# A nanobody against an ArsR-type helix-turn-helix protein

A glutamate near the start of the target's C-terminal helix was the landmark of this site, with valine and tyrosine side chains of the starting nanobody gathered around it. The target was an HTH arsR-type domain-containing protein. All structures and binding outcomes here were computed, and none was measured.

Target: MDQVEIFKALSNKTRLQILNWLKDPDLNFPEQKQHANFDHGVCVGQIQVKAGLTQSTVSEYLSTLQRAGLVKSTRVGQWTYYQRNEEAFDALSKIIQTDI

Starting nanobody: QVQLQESGGGLVQAGGSLRLSCAASGRTDDIKNIGWFRQAPGKEREFVATVDWSDGSTVYADFVKGRFTLSRDNAKNMVYLQMNSLKPEDTAVYYCGAGVLPLLSSREELYYYWGQGTQVTVSS

In silico complex, binder last:
């Protein structure tokens, strides 16, 4: 994947909103039933509800962000959790500063 | 969260070959690429080669093309650097690094996880 494809992953209003919510999960999401804290991120179901998306659309959006390295997933039992990948955003800021 | 360990370094005569290995463990699903860098005494860390974790595409530094081959075994979370026709100027500590963006880059600052390095010494 080249850097254009990373920026294409960011070029969607709802995907940007998901990333913004994941900056502070305690502020944006209610307590999770399976994991009371957000140490592994936010479960897909909570993201789906807050975004108002179908399951297929939220899954595609999260997959798009994950392929670009912008989110990480953690699977615990049957549940999948997503968190913002801060290392990827650090690397991306360096690219923006020097290559663009 | 990602740990890398190099192996396979050693002493070899000019014209010889070595195969370096980079073993990845931990949150290996977060890895998007694995690159090799080297550092000779008194010099800055220098890009050697990198491979995309998902599609296997590779980029080599100009000075190593044709002599080194980078390959991966994702089932074993391993990357291999086959180094042939070694020269004394290839003497260095070789490090593997893992990147978190799906972008093949020669810039060491885009690699977030590093191994401890393995010494390669090529005698004349």
């Amino acid at each position: 994947m080249d850097q254009v494809e990373i920026f294409k992953a960011l070029s969607n209003k709802t995907r940007l909103q998901i990333l913004n919510w994941l900056k502070d999960p305690d502020l944006n999401f209610p307590e999770q039933k399976q994991h009371a804290n957000f140490d592994h991120g936010v479960c897909v179901g909570q993201i789906q509800v807050k975004a108002g998306l179908t399951q297929s659309t939220v899954s595609e959006y999260l997959s798009t962000l994950q392929r670009a390295g912008l989110v990480k997933s953690t699977r615990v039992g049957q549940w999948t959790y997503y968190q913002r990948n801060e290392e990827a955003f650090d690397a991306l800021s360096k690219i923006i500063q020097t290559d663009i | 969260q990602v740990q890398l360990q190099e192996s396979g370094g050693g002493l070899v005569q000019a014209g010889g070959s070595l195969r370096l290995s980079c073993a990845a463990s931990g949150r290996t699903d977060d890895i998007k690429n694995i690159g090799w860098f080297r550092q000779a005494p008194g010099k800055e860390r220098e890009f050697v080669a990198t491979v995309d974790w998902s599609d296997g595409s590779t980029v080599y530094a100009d000075f190593v093309k044709g002599r080194f081959t980078l390959s991966r075994d994702n089932a074993k979370n391993m990357v291999y650097l086959q180094m042939n026709s070694l020269k004394p100027e290839d003497t260095a500590v070789y490090y593997c690094g893992a990147g978190v963006l799906p972008l093949l880059s020669s810039r060491e600052e885009l690699y977030y996880y590093w191994g401890q390095g393995t010494q390669v010494t090529v005698s004349s």

Numbering runs sequentially along each chain, without an antibody scheme. Mutations were always made in the binder, starting from the best design so far, and the residues they touched were the target's.

## CDR3 and the target's terminal helices

Round 1 put isoleucine in place of Leu103, which lay against the target's Asp2 and Gln3, and histidine in place of Tyr112, which rested on that glutamate, Glu87. The pair rendered the binder far less potent in the prediction. No reliable pose emerged, so neither mutation could be singled out.

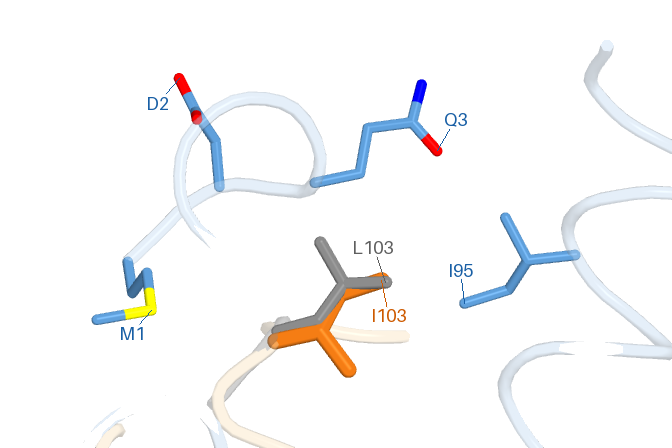
Isoleucine (orange) in place of Leu103 (gray), laid onto the earlier pose beside the target's Met1, Asp2, Gln3 and Ile95 (blue). Dashes in these pictures mark polar contacts in a single prediction; the discussion ignores those that don't recur across predictions.

Round 2 tried asparagine in place of CDR1's Arg27, which hydrogen-bonded to Thr74 and the Ser73 backbone, and leucine in place of CDR3's Arg107, which bonded to Thr98 and formed a salt bridge with Asp99. A large loss of predicted affinity followed. The pose was uncertain, but leucine could not have supplied that salt bridge.

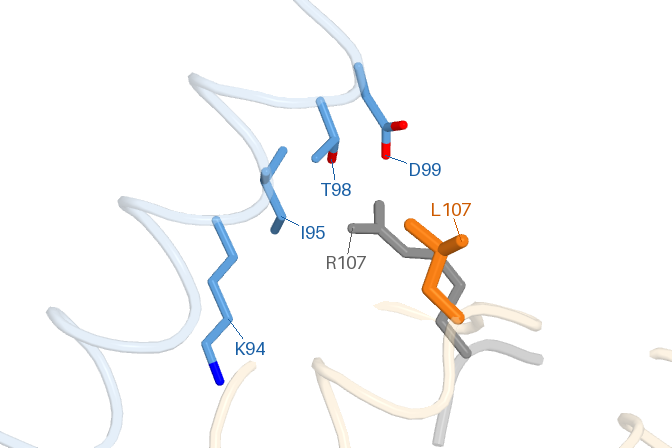
Leucine in place of Arg107, near the target's Thr98 and Asp99.

Round 3 again put isoleucine in place of Leu103, beside Asp2 and Gln3, now with lysine in place of Leu104, which had no lasting contact. The variant's predicted binding outperformed the best design so far, and both mutations were kept. Ile103 packed against Gln3 and Ile6, while Lys104 found no steady partner. Better hydrophobic fit or positive charge near the acidic N-terminus may have helped. The result also cast suspicion on His112 in round 1.

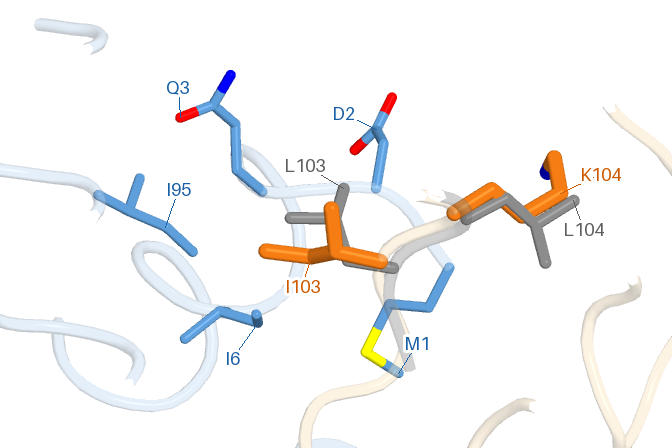
Isoleucine in place of Leu103 and lysine in place of Leu104, near the target's Asp2, Gln3 and Ile6.

Round 4 placed lysine in place of CDR1's Asp30, which lay against Lys72, and glycine in place of Leu110, which covered Ala91, Lys94 and Ile95. The variant was predicted to be a much worse binder and could not be placed with confidence. Charge repulsion and lost hydrophobic bulk were both plausible causes.

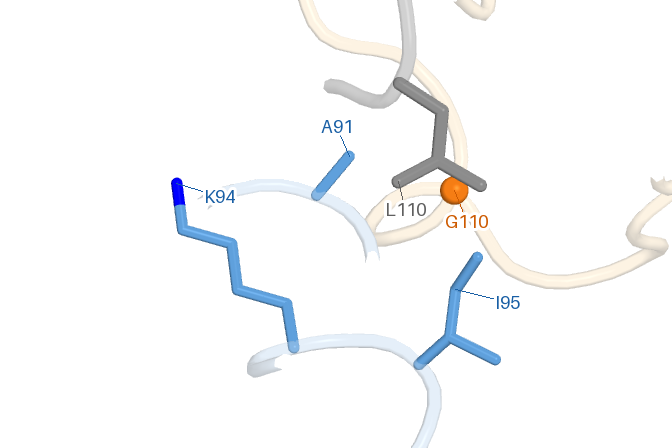
Glycine in place of Leu110, facing the target's Ala91, Lys94 and Ile95.

## The CDR1 edge and the CDR3 core

Round 5 tested arginine in place of CDR1's Lys32, which hydrogen-bonded to the Gln66 backbone and packed against Arg67. This destabilized the modelled complex. Arg32 bonded to the backbones of both residues but lost the packing, and the binder's Glu109 lost its bond to Lys94. Lysine's slimmer shape may have fitted better.

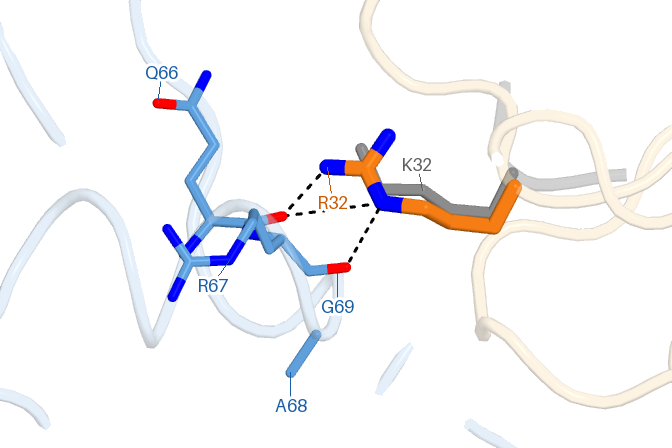
Arginine in place of Lys32, beside the target's Gln66 and Arg67.

Round 6 combined glutamine in place of Arg27, the partner of Ser73 and Thr74, with isoleucine in place of Leu110, over Ala91, Lys94 and Ile95. Afterwards the complex showed greatly impaired predicted binding. With no dependable pose, the contacts offered no explanation.

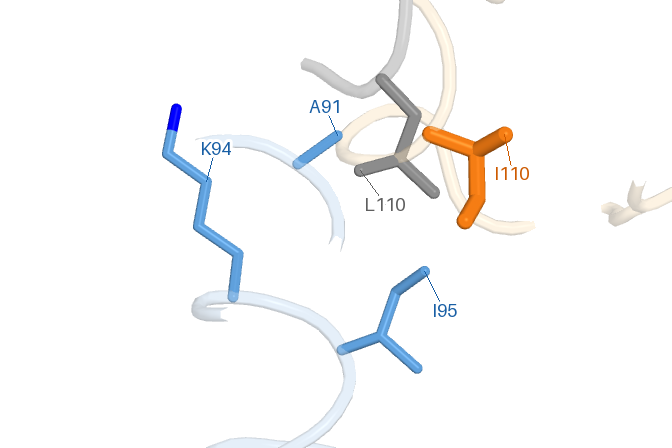
Isoleucine in place of Leu110, by the target's Ala91, Lys94 and Ile95.

Round 7 put phenylalanine in place of Tyr112 and tryptophan in place of Tyr113. By now Tyr112 packed against Glu87, Asp90 and Ala91 and hydrogen-bonded to Asp90, Lys94 and the Ala91 backbone, while Tyr113 leaned on and bonded to Glu87. The mutations left the binder much less potent in the model. Phe112 still touched Glu87 and Ala91 but made no hydrogen bonds, and Trp113 held no steady contact. Losing the hydroxyls probably mattered, although the two effects could not be separated.

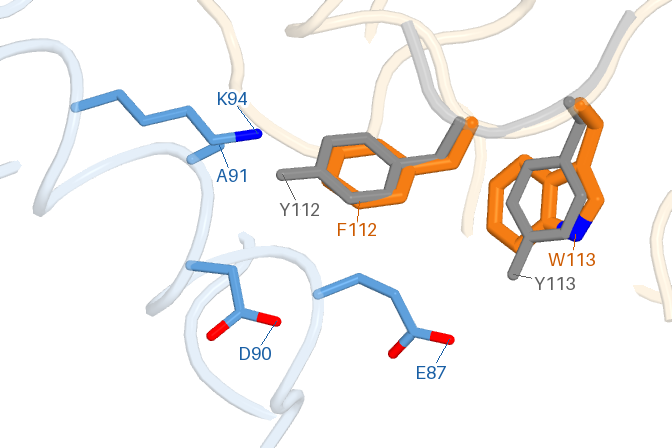
Phenylalanine in place of Tyr112 and tryptophan in place of Tyr113, near the target's Glu87, Asp90, Ala91 and Lys94.

Round 8 tried asparagine in place of Lys32, next to Gln66 and Arg67. Predicted affinity fell steeply, and the pose became uncertain. Together with round 5, this suggested that the position needed lysine's reach as well as its slimness.

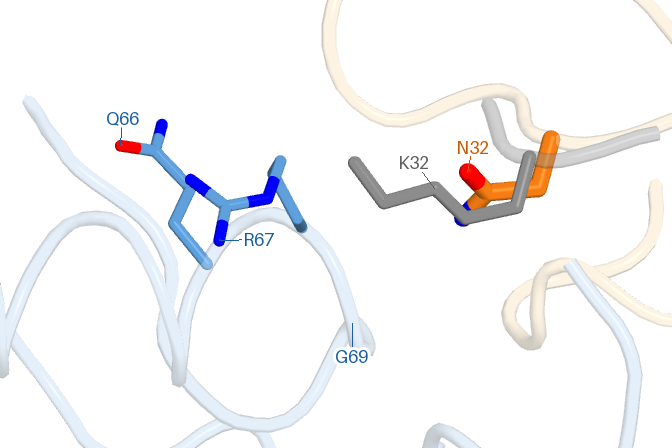
Asparagine in place of Lys32, near the target's Gln66, Arg67 and Gly69.

Round 9 introduced glutamate in place of Leu101, which nestled among Ile6, Ala88, Ala91 and Leu92, and phenylalanine in place of Tyr112, the partner of Asp90 and Lys94. Computed binding fell far short of the best design so far, with no trustworthy pose. Burying a charge among nonpolar residues is usually costly, but the missing hydroxyl may have contributed too.

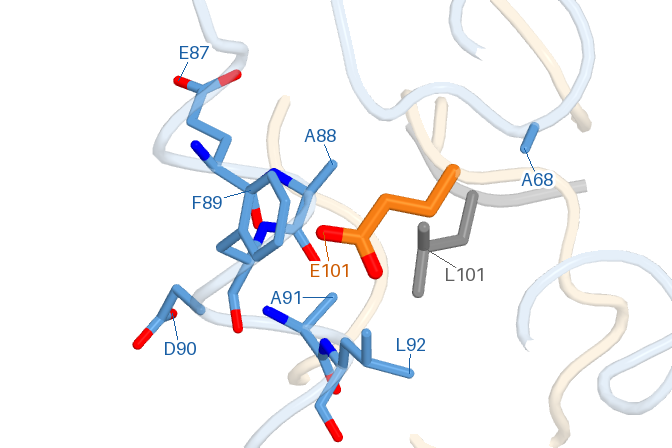
Glutamate in place of Leu101, laid onto the earlier pose by the target's Ala88, Ala91 and Leu92.

## The acidic N-terminus and the Glu87 helix

Round 10 put arginine in place of CDR2's Asp52, which hydrogen-bonded to the Met1 backbone. The variant was predicted to be a much better binder and was carried forward. Arg52 formed a salt bridge with Asp2, so the likely reason was that attraction replaced repulsion near the target's acidic end. In this design the binder's Lys104 also paired with Asp2, and Ile103 extended its packing to Asp2 and Ile95. Lys32 gave up its Gln66 bond and touched Gly69.

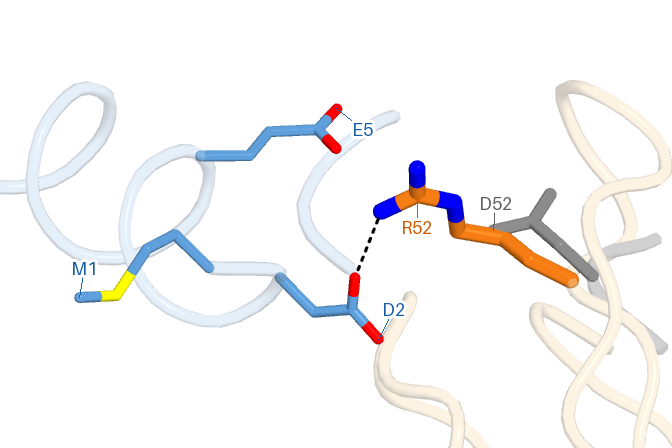
Arginine in place of Asp52, near the target's Met1, Asp2 and Glu5.

Round 11 tested lysine in place of Tyr112, with its network around Glu87, Asp90, Ala91 and Lys94. This strongly destabilized the predicted complex. Lys112 touched only Glu87, and the binder's Ile103 and Lys104 also lost contacts. A flexible chain apparently could not replace a ring that both packed and positioned a hydroxyl.

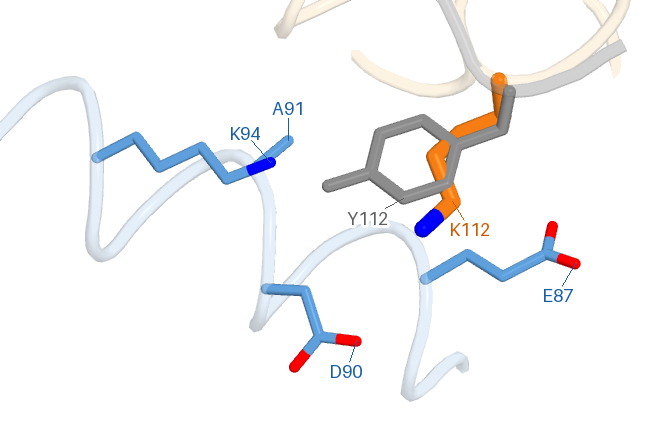
Lysine in place of Tyr112, beside the target's Glu87, Asp90, Ala91 and Lys94.

Round 12 tried tyrosine in place of Pro102, which sat against Ile6 and Ala68. The modelled complex then showed impaired binding. Tyr102 packed against Glu5 and Ala68 and made a backbone hydrogen bond to Ala68, but neither it nor Ile103 touched Ile6. Compact, rigid proline may have seated the loop better.

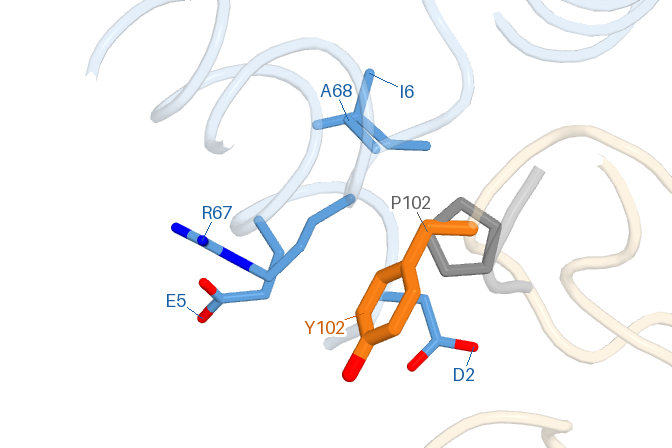
Tyrosine in place of Pro102, near the target's Glu5, Ile6 and Ala68.

Round 13 put threonine in place of Val100, which packed against Glu87 and Ala88, and isoleucine in place of Leu110, over Ala91, Lys94 and Ile95. Together they made the binder far less potent in the prediction. Thr100 only grazed its neighbours, Ile110 lost Lys94, and the binder's Glu109 and Tyr112 lost hydrogen bonds along that helix. Either added polarity or altered branching could have loosened the fit.

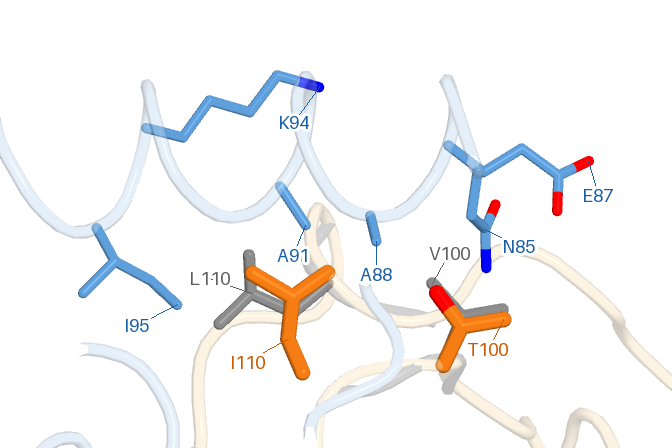
Threonine in place of Val100 and isoleucine in place of Leu110, along the target's Glu87, Ala88, Ala91, Lys94 and Ile95.

## The strand and the C-terminal helix

Round 14 isolated glutamine in place of Arg27, which bonded to Ser73 and Thr74 despite the like charge of nearby Lys72. The result was a loss of predicted affinity. Gln27 merely brushed Thr74, suggesting that arginine's long reach to the strand outweighed any repulsion.

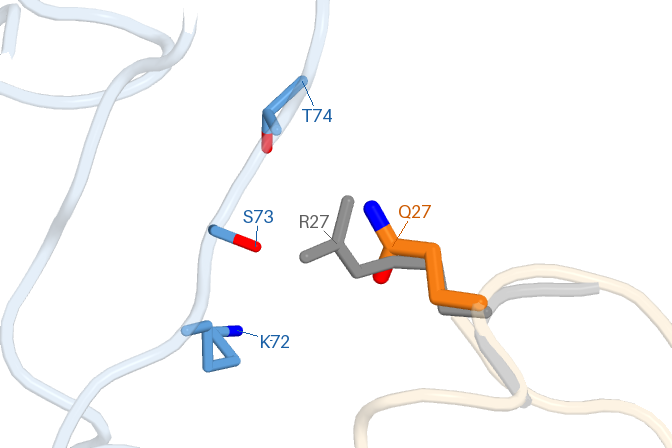
Glutamine in place of Arg27, by the target's Lys72, Ser73 and Thr74.

Round 15 tried arginine in place of Tyr112, which spanned Glu87, Asp90, Ala91 and Lys94. In predicted binding, it greatly underperformed the best design so far. Arg112 formed a salt bridge with Glu87 but abandoned the other partners. As with lysine, a complementary charge seemed a poor exchange for tyrosine's network.

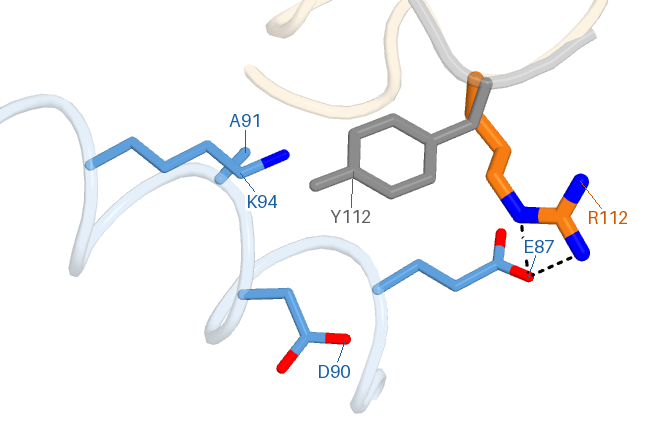
Arginine in place of Tyr112, near the target's Glu87, Asp90, Ala91 and Lys94.

Round 16 paired valine in place of Asp30, against Lys72, with aspartate in place of Glu109, whose backbone bonded to Lys94. The variant was predicted to be about as good a binder as the best design so far and was not kept. Both contacts survived, as might be expected when neither was a salt bridge. The binder's Ile103 and Lys104 lost contacts, perhaps offset by a new bond from Arg107 to the Lys94 backbone.

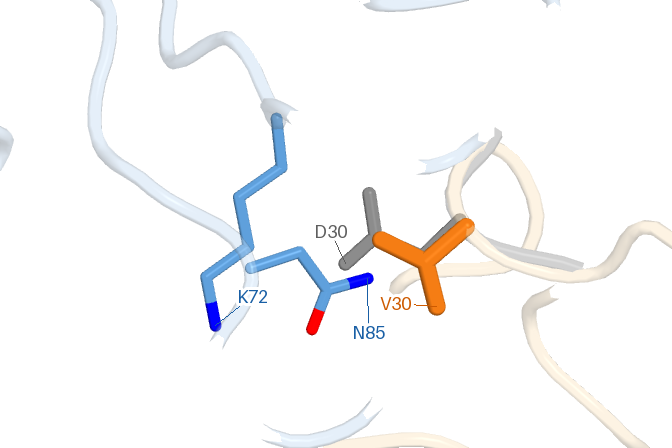
Valine in place of Asp30, near the target's Lys72 and Asn85.

Round 17 put histidine in place of Arg107, which packed against Thr98 and paired with Asp99. The mutation destabilized the computed complex. His107 scarcely reached Asp99, probably because it was shorter and mostly uncharged.

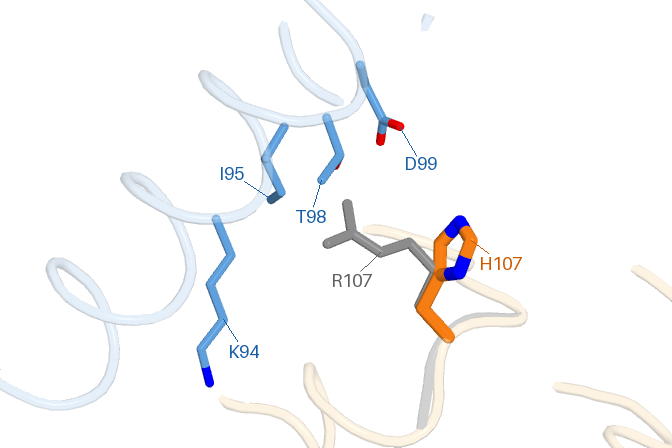
Histidine in place of Arg107, near the target's Thr98 and Asp99.

## The whole interface

The best design overall came from round 10 and carried Arg52, Ile103 and Lys104. Its interface was modelled with confidence, and its predicted binding far exceeded that of the start.

Final nanobody: QVQLQESGGGLVQAGGSLRLSCAASGRTDDIKNIGWFRQAPGKEREFVATVRWSDGSTVYADFVKGRFTLSRDNAKNMVYLQMNSLKPEDTAVYYCGAGVLPIKSSREELYYYWGQGTQVTVSS

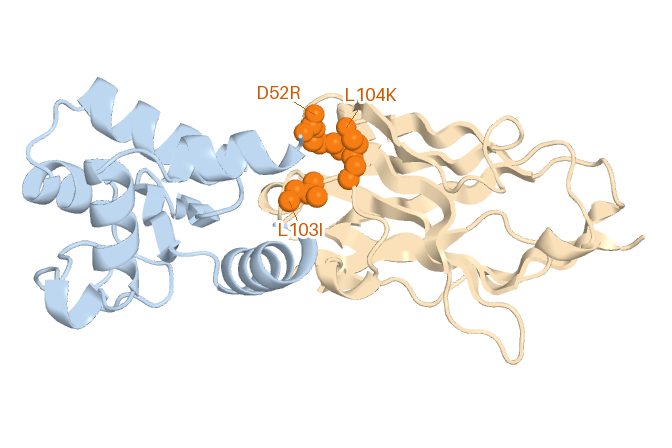
The final complex, with the target pale blue, the binder pale orange and the side chains that differ from the start as orange spheres.

The predictions favored a nonpolar core with long, positive side chains at its rim. The binder's Val100, Leu101, Pro102, Ile103 and Leu110 covered the surface around the target's Ile6, Ala68, Ala88, Ala91, Leu92 and Ile95, though only Pro102 was tested alone. Arginine suited position 52 opposite Asp2, position 107 opposite Asp99 and position 27 along the strand, while lysine suited position 32 beside Arg67. Position 112 favored tyrosine for both packing and hydrogen bonding, with Tyr113 alongside on Glu87. Positions 30 and 109 tolerated valine and aspartate together.

The predictions argued against an acid facing Asp2, shorter side chains in place of the rim arginines, bulk at position 102 and a positive charge in place of Tyr112. Less directly, they also disfavored polar residues in the core and reshaping Leu110.